Scientist: The target is a PARP-type domain-containing protein from a Candidatus Rokubacteria bacterium, possibly just one domain of it. Its site is a patch of strands and neighbouring loops, and the binder is a nanobody.

The target sequence is MDEDVARQLIHQKLHEGRLPRSRAVDIWVAPGDGQVCDGCGTAIARKQQIVWGIATRDRTSLQFHEDCFQIWDAERLVLAPREPDGGKSPA

The starting nanobody is QVQLQESGGGLVQAGGSLRLSCAASGNTSGIFIMGWYRQAPGKEREFVAAIQTDGSTLYADSVKGRFTISRDNAKNTVYLQMNSLKPEDTAVYYCASGSLRYWGQGTQVTVSS

In silico complex, binder last:
């Protein structure tokens, strides 16, 4: 995967509000099956891993290549430098 | 803390069907994805299927077209309908959730030839 191209796409999507900036919870990793990566827009092949997660603020379902997940998770922090205690779920 | 309880395993002839259930209880408010892994004797645990609350599914290539995962969100329960069973499907089937933090005790599925 071209990591620099993926980073630029993910950064642009975050800037445009097309990817959530809140953290992901309920992370699940499994083999891919042709799903479209929310980061880079290309297919997640059967020989690759898909990362599922749920964005905390708006409950958005996310699916990424492993590398794209790591890129998204890092880039969202640049745009949202402090997250409130929304990562915990009190009663 | 979340507890997962599997049921529905058993002995079945090749070509037959079984339906597994997994009920989640406890603090399930952060549980959105549930799924199944299986482990055959002497082998590594392998992914079988997973489902989100929105109904999106994933399947391992080895079971695609034969197994169907579904869920009842009101009961926090997922089901695995296993059709056209083969001897190589013989394994202990585990329910998993919470970013694979929570696991059931497992239910044995044995497919005789």
């Amino acid at each position: 995967m071209d990591e620099d191209v993926a980073r630029q796409l993910i950064h642009q999507k975050l800037h445009e509000g097309r990817l959530p900036r809140s953290r992901a919870v309920d992370i699940w990793v499994a083999p891919g099956d042709g799903q479209v990566c929310d980061g880079c827009g290309t297919a997640i092949a059967r020989k690759q891993q898909i990362v599922w997660g749920i964005a905390t603020r708006d409950r958005t379902s996310l699916q990424f290549h492993e590398d794209c997940f790591q890129i998204w998770d890092a880039e969202r922090l640049v745009l949202a430098p402090r997250e409130p205690d929304g990562g915990k779920s009190p009663a | 803390q979340v507890q997962l309880q599997e049921s529905g395993g058993g002995l079945v002839q090749a070509g037959g069907s079984l339906r597994l259930s997994c009920a989640a209880s406890g603090n399930t408010s952060g549980i959105f994805i549930m799924g199944w892994y299986r482990q055959a004797p002497g082998k590594e645990r392998e992914f079988v299927a997973a489902i989100q609350t929105d109904g999106s599914t994933l399947y391992a290539d080895s079971v695609k077209g034969r197994f169907t995962i579904s869920r009842d969100n009101a009961k926090n329960t997922v089901y695995l309908q296993m059709n056209s069973l083969k001897p190589e499907d013989t394994a202990v089937y585990y329910c998993a959730s919470g970013s694979l933090r929570y696991w059931g005790q497992g239910t044995q599925v044995t497919v005789s030839s």

Colleague: Numbering runs sequentially along each chain, not by an antibody scheme. All structures here, and all verdicts on whether an edit helps, hurts or changes nothing, are computed rather than measured.

Scientist: What about F32Y with Q52K? In CDR1, F32 lies against target D26, I54 and R59. In CDR2, Q52 rests on target W52 and hydrogen-bonds to S61.

Colleague: That mutant is predicted to bind more tightly and becomes the current lead. Y32 keeps the backbone hydrogen bond to target D26. K52 keeps the old contacts, reaches target I54 and bonds to the backbone of G53 and L62. Its longer reach may help, though either edit could be responsible.

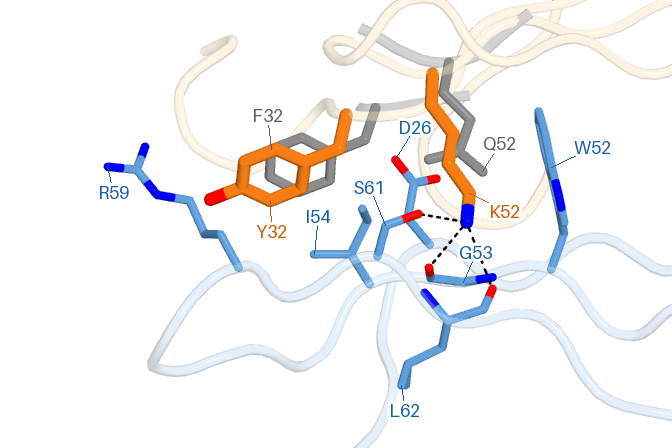
F32Y and Q52K near target D26, W52, G53 and S61, with old side chains gray, new ones orange and target residues blue. The close-ups each come from a single predicted structure, whose polar contacts are dashed; the discussion ignores those that don't recur across predictions.

Scientist: And G30R with T57Y? G30 only grazes target D26, as T57 does target W52.

Colleague: Predicted binding is about the same, so neither edit is kept. Y57 stays peripheral, and R30 comes near the like charge of target R23, apparently at little cost.

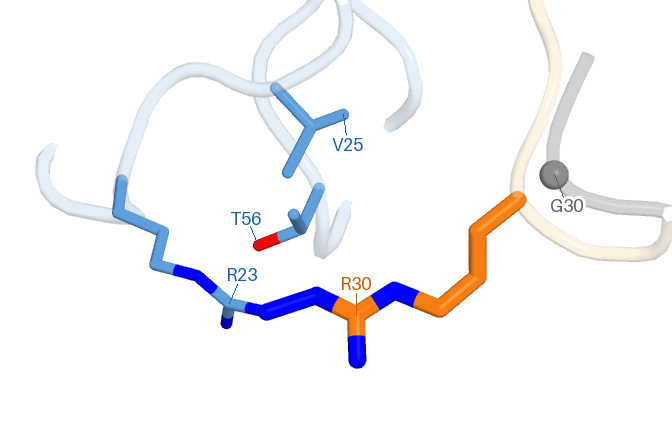
G30R near target R23, V25 and T56.

Scientist: Take Y32R and S56R. Y32 contacts target D26, I54 and R59, while S56 skims target W52.

Colleague: The pair is predicted to bind much more weakly, with no reliable pose. Replacing a ring with a positive charge beside target R59 could be unfavorable, but S56R may contribute.

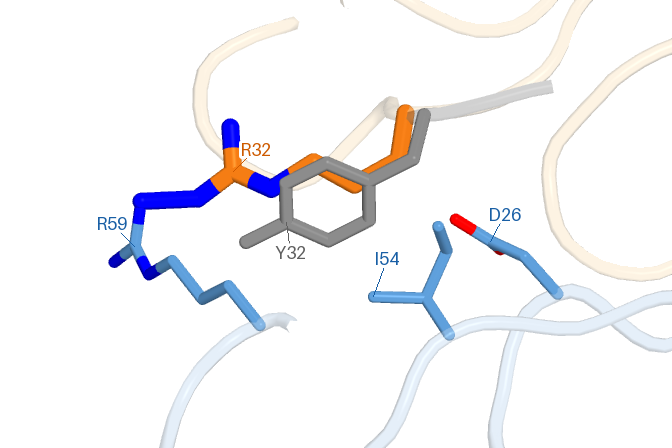
Y32R with target D26, I54 and R59.

Scientist: What if G30R comes with I51V? G30 is marginal to target D26, and I51 to target W52.

Colleague: Again the prediction hardly moves, and the current lead stays. R30 nears target R23 as before, and V51 remains at the fringe, where losing a methyl probably matters little.

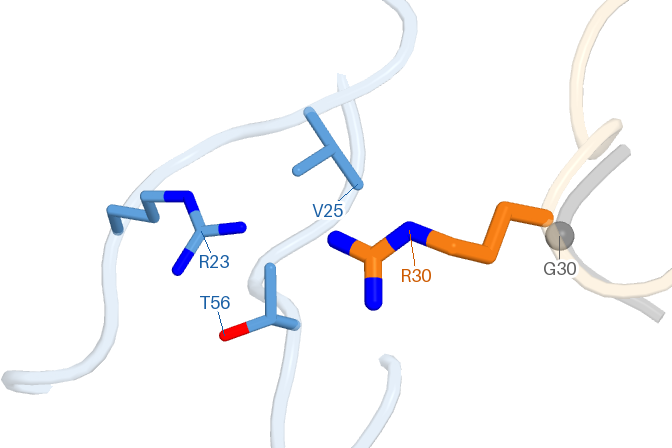
G30R beside target R23, V25 and T56.

Scientist: How about K52Q, S56V and L100Q? K52 bonds to target G53, S61 and L62, S56 brushes target W52, and L100 in CDR3 leans on target W28.

Colleague: This one is expected to bind more weakly. V56 gains contact with target W52, but Q52 lacks lysine's bonds to the target backbone and Q100 hardly reaches W28. Either loss might matter in this combination.

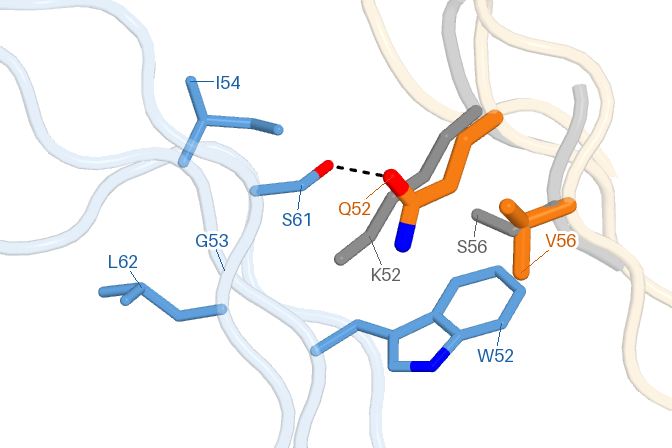
K52Q and S56V around target W52, G53, S61 and L62.

Scientist: Consider G35K with L100F. Both old residues meet target W28, the glycine only faintly.

Colleague: Much weaker binding is predicted, and no convincing pose emerges. Two larger side chains may crowd that tryptophan, though I can't separate their effects.

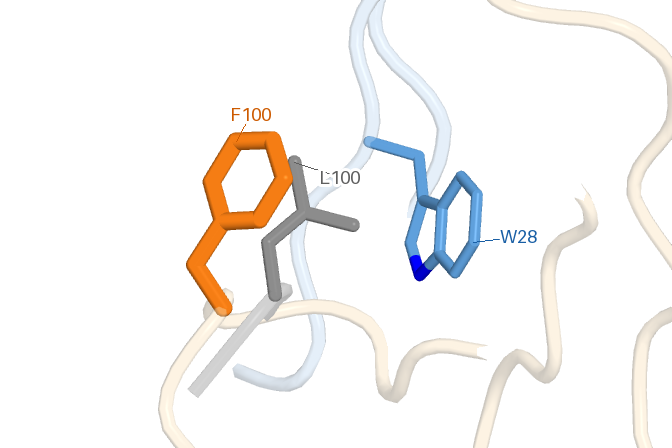
L100F and target W28, with the mutant laid onto the earlier pose.

Scientist: Then I33S with L100Q? I33 touches target D26, W28, W52 and G53, and L100 touches target W28.

Colleague: The mutant is predicted to bind much more tightly and takes over as the current lead. S33 keeps the backbone bond to target D26 and adds hydrogen bonds to D26 and W28. Q100 bonds to the backbone of target I27, and binder S99 gains a backbone-to-backbone bond there. This strand edge seems to suit polar partners, although L100Q also appeared in a weaker mutant and neither edit is isolated.

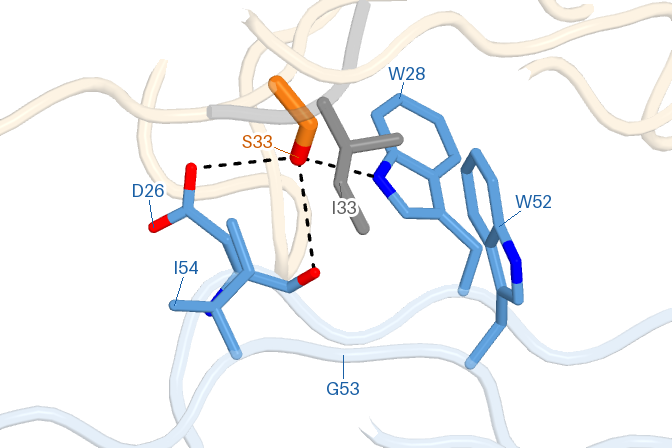
I33S among target D26, W28, W52, G53 and I54.

Scientist: What do G35Q and S99I do? G35 is just within reach of target W28, and S99 hydrogen-bonds to the backbone of target D26 and I27.

Colleague: They are predicted to make it bind far more weakly, without a dependable pose. Isoleucine has no hydroxyl to offer that backbone, and glutamine may fit poorly where glycine was.

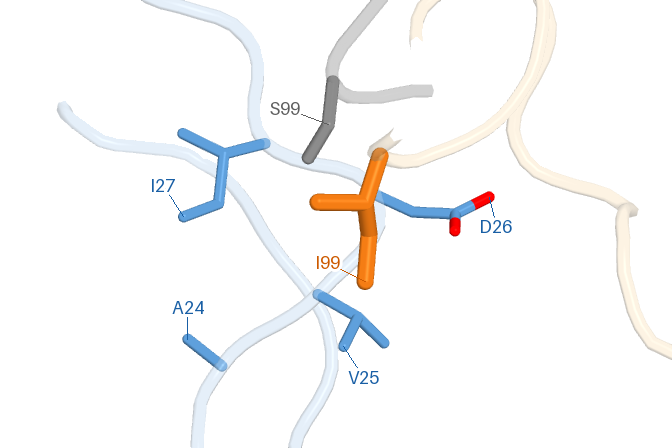
S99I beside target A24 through I27, with the mutant laid onto the earlier pose.

Scientist: And G98K with S99Y? G98 skirts target D26, I27 and W28, next to S99's backbone bonds.

Colleague: Predicted binding is much weaker. Y99 rests against target I27 but loses the hydrogen bonds, and K98 forms no salt bridge with target D26. Tyrosine's hydroxyl probably sits too far out to replace serine's.

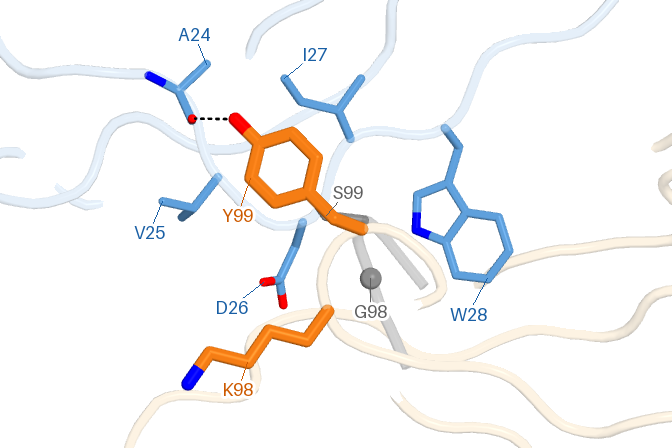
S99Y and G98K along target A24 through W28.

Scientist: Suppose we take I51Q, A96V and S99K. I51 grazes target W52, A96 grazes target W28, and S99 holds the target backbone.

Colleague: That is also modelled to bind far more weakly. Q51 stays marginal and V96 meets target W28, but K99 loses serine's bonds. Their loss is the likeliest cause.

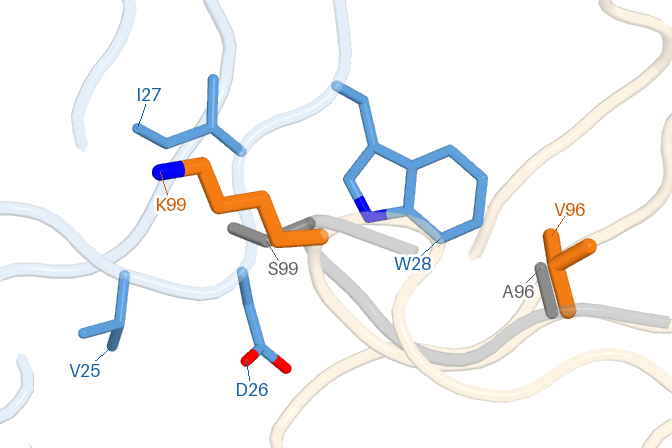
S99K and A96V near target V25 through W28.

Scientist: What of G35N, A96E and G98E? All three old residues lightly touch target W28, and G98 also grazes D26 and I27.

Colleague: Binding is predicted to be essentially unchanged, so the current lead stands. N35 lies against target W28, and neither glutamate makes a lasting contact. CDR1 loses hydrogen bonds to target D26 and W28 but gains some to R59, which may compensate. So binder position 35 can accept more than glycine.

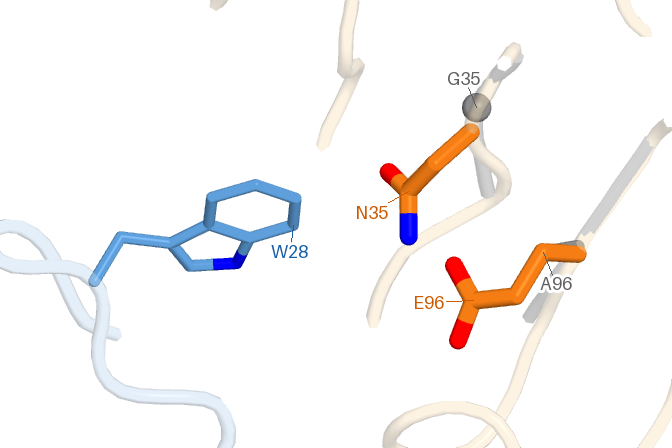
G35N and A96E near target W28, with the old binder laid onto the new pose.

Scientist: How does L58N with S99D fare? L58 covers target A30, I50 and W52, and S99 bonds to target D26 and I27.

Colleague: It is expected to bind much more weakly, and its pose is uncertain. Asparagine may suit that hydrophobic patch poorly, while aspartate could repel target D26.

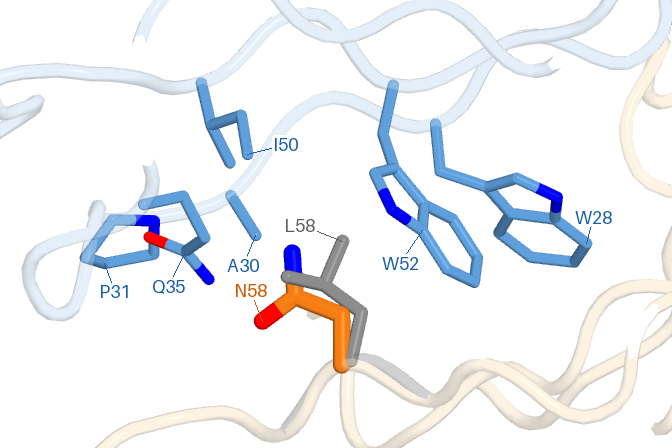
L58N near target A30, I50 and W52, with the mutant laid onto the earlier pose.

Scientist: What about S29F, S33I and Q100R? S29 has no stable contact, S33 bonds to target D26 and W28, and Q100 to the backbone of target I27.

Colleague: The prediction is that it binds far more weakly. F29 merely brushes target R59. I33 and R100 both lie against target W28, but the side-chain hydrogen bonds are gone, suggesting that bulk cannot replace them.

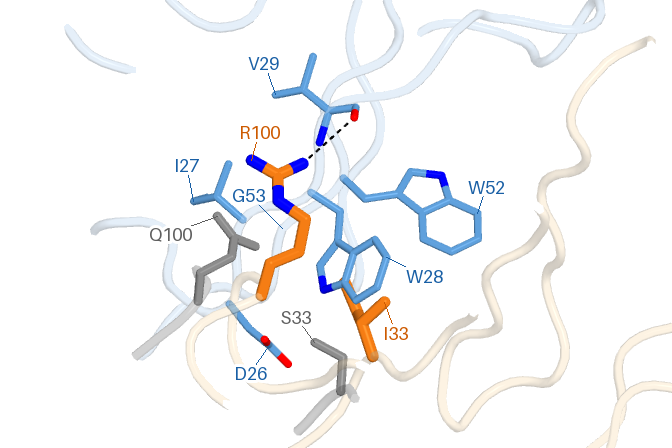
S33I and Q100R around target D26, I27, W28 and W52.

Scientist: And S33F with K52N? S33 bonds to target D26 and W28, while K52 lies along target W52, G53 and I54, bonding to G53's backbone.

Colleague: This mutant is predicted to bind more weakly. F33 touches a broad stretch of the target but lacks serine's side-chain bonds. N52 bonds to target S61 yet misses G53, perhaps because it is too short.

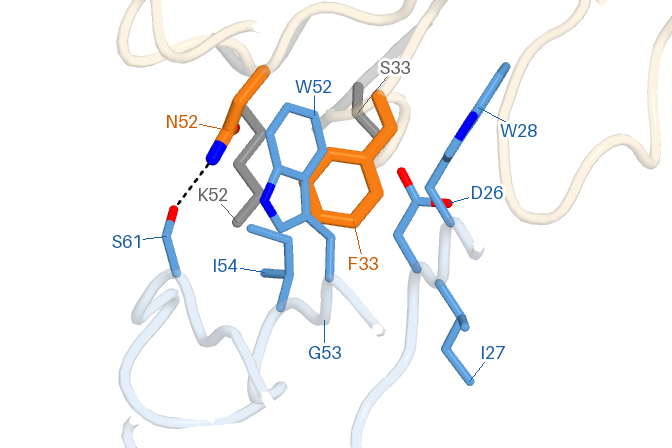
S33F and K52N among target D26, W28, W52, G53 and S61.

Scientist: Take K52Q, D54R and S56I. K52 bonds to the backbone of target G53, D54 bonds to target S61, and S56 skims target W52.

Colleague: Together they are predicted to bind more tightly, and all three enter the current lead. The restored Q52 bonds to both target G53 and S61, possibly covering for the lost aspartate. R54 only grazes target D58 and R59, and I56 target W52 and S61, so the contacts don't fully explain the gain.

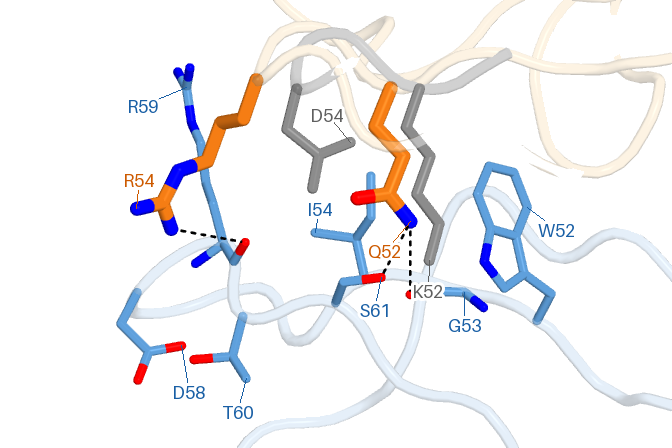
K52Q and D54R near target W52, G53, D58, R59 and S61.

Scientist: What happens with G30R and G98S? Both glycines sit at the edge of target D26, and G98 also skirts I27 and W28.

Colleague: The model has it binding more weakly. Both new residues remain marginal, but binder S99 loses its backbone-to-backbone bond with target I27. Since G30R was in neutral mutants before, I suspect this serine shifts CDR3, although a mutant with glutamate there was tolerated.

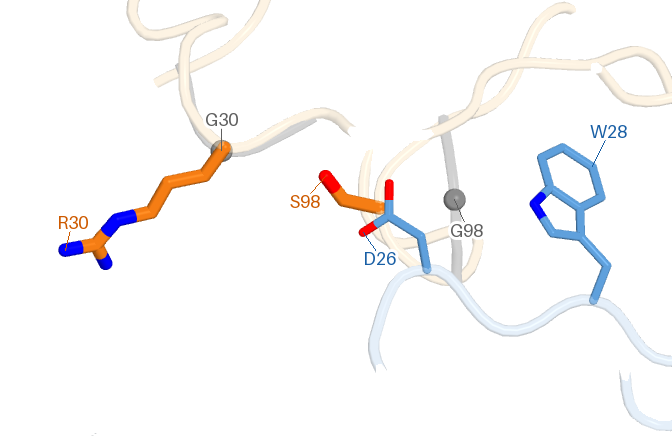
G98S and G30R with target D26 and W28.

Scientist: And L58R with R101L? L58 sits against target I50 and W52, and R101 makes no consistent contact.

Colleague: It is predicted to bind much more weakly. R58 keeps target W52, reaches Q35 and bonds to Q63, but leaves I50. L101 makes no steady contact either. The patch probably prefers a hydrophobic partner, though R101L could act indirectly.

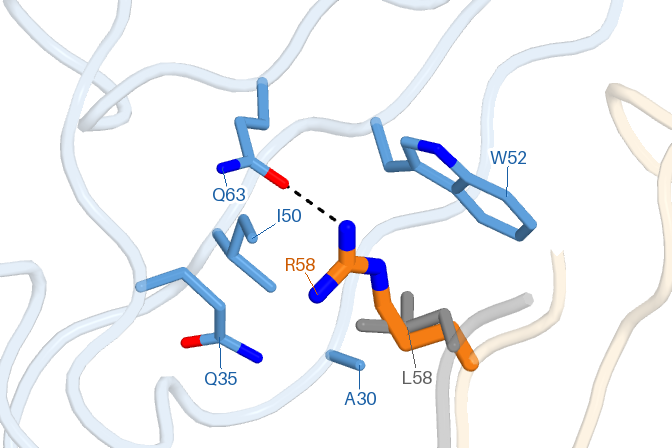
L58R among target Q35, I50, W52 and Q63.

Scientist: Consider Y32L, S33G and S99Y. Y32 contacts target V25, D26 and R59, S33 bonds to target D26 and W28, and S99 to target D26 and I27.

Colleague: Far weaker binding is expected, with no trustworthy pose. A ring and both serines go at once, plausibly undoing the grip on the strand edge.

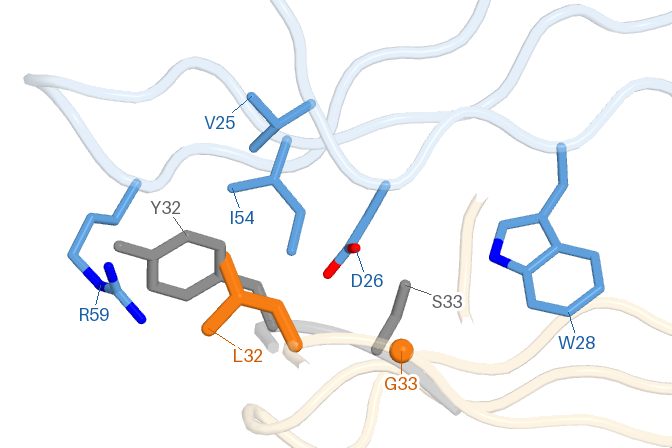
Y32L and S33G near target V25, D26, W28 and R59.

Scientist: How about Y32E with S33T? Y32 lies against target V25, D26 and R59, and S33 hydrogen-bonds to target D26 and W28.

Colleague: The mutant is predicted to bind much more weakly. Yet E32 forms a salt bridge with target R59, and T33 keeps serine's bonds, so the contacts don't explain it. The lost ring, an acid near target D26 or threonine's extra methyl could each be responsible.

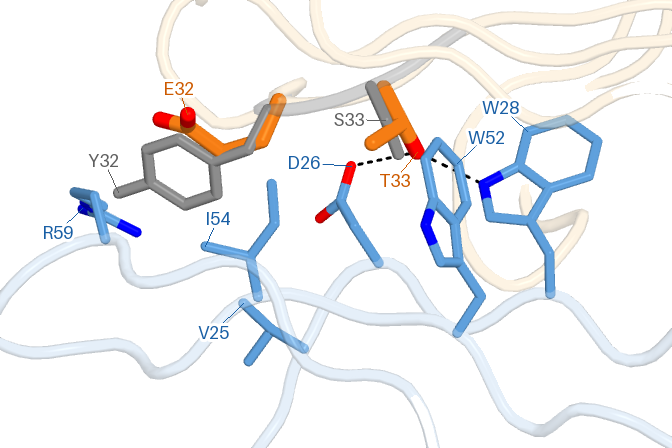
S33T and Y32E among target D26, W28, I54 and R59.

Scientist: So which design is best overall?

Colleague: The one carrying F32Y, I33S, D54R, S56I and L100Q, with Q52 back as it began. It is predicted to bind much more tightly than the start, with a confidently modelled interface.

Its sequence is QVQLQESGGGLVQAGGSLRLSCAASGNTSGIYSMGWYRQAPGKEREFVAAIQTRGITLYADSVKGRFTISRDNAKNTVYLQMNSLKPEDTAVYYCASGSQRYWGQGTQVTVSS

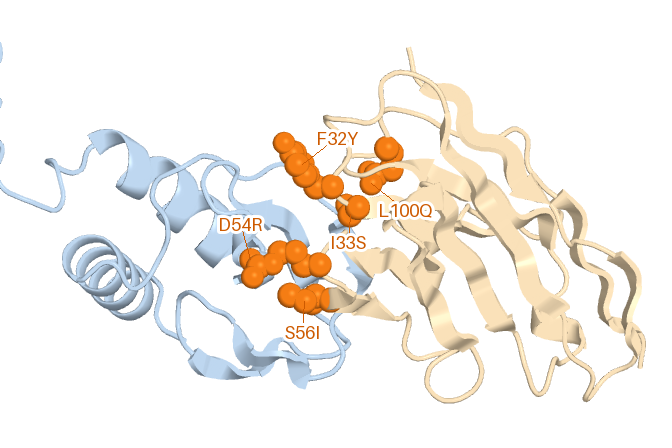
The final complex, with the target pale blue, the binder pale orange and side chains that differ from the start as orange spheres.

Scientist: What does this target want from a binder?

Colleague: The predictions favor hydrogen bonds along target D26, I27 and W28, supplied by serines at binder positions 33 and 99 and glutamine at 100. They also favor an aromatic residue at binder 32 against target R59, leucine at 58 over target I50 and W52, and glutamine or lysine at 52 to reach the backbone of target G53. In the framework, binder Y37 and F47 cover target W28, while binder D61 and K64 form salt bridges with target R46 and D33, though none of those four was varied.

The changes to avoid are replacing binder S99, adding bulk at 33, putting a charge at 32, or making 58 polar. Those preferences are inferred from combined edits, and extra contacts or a new salt bridge did not reliably mean tighter predicted binding.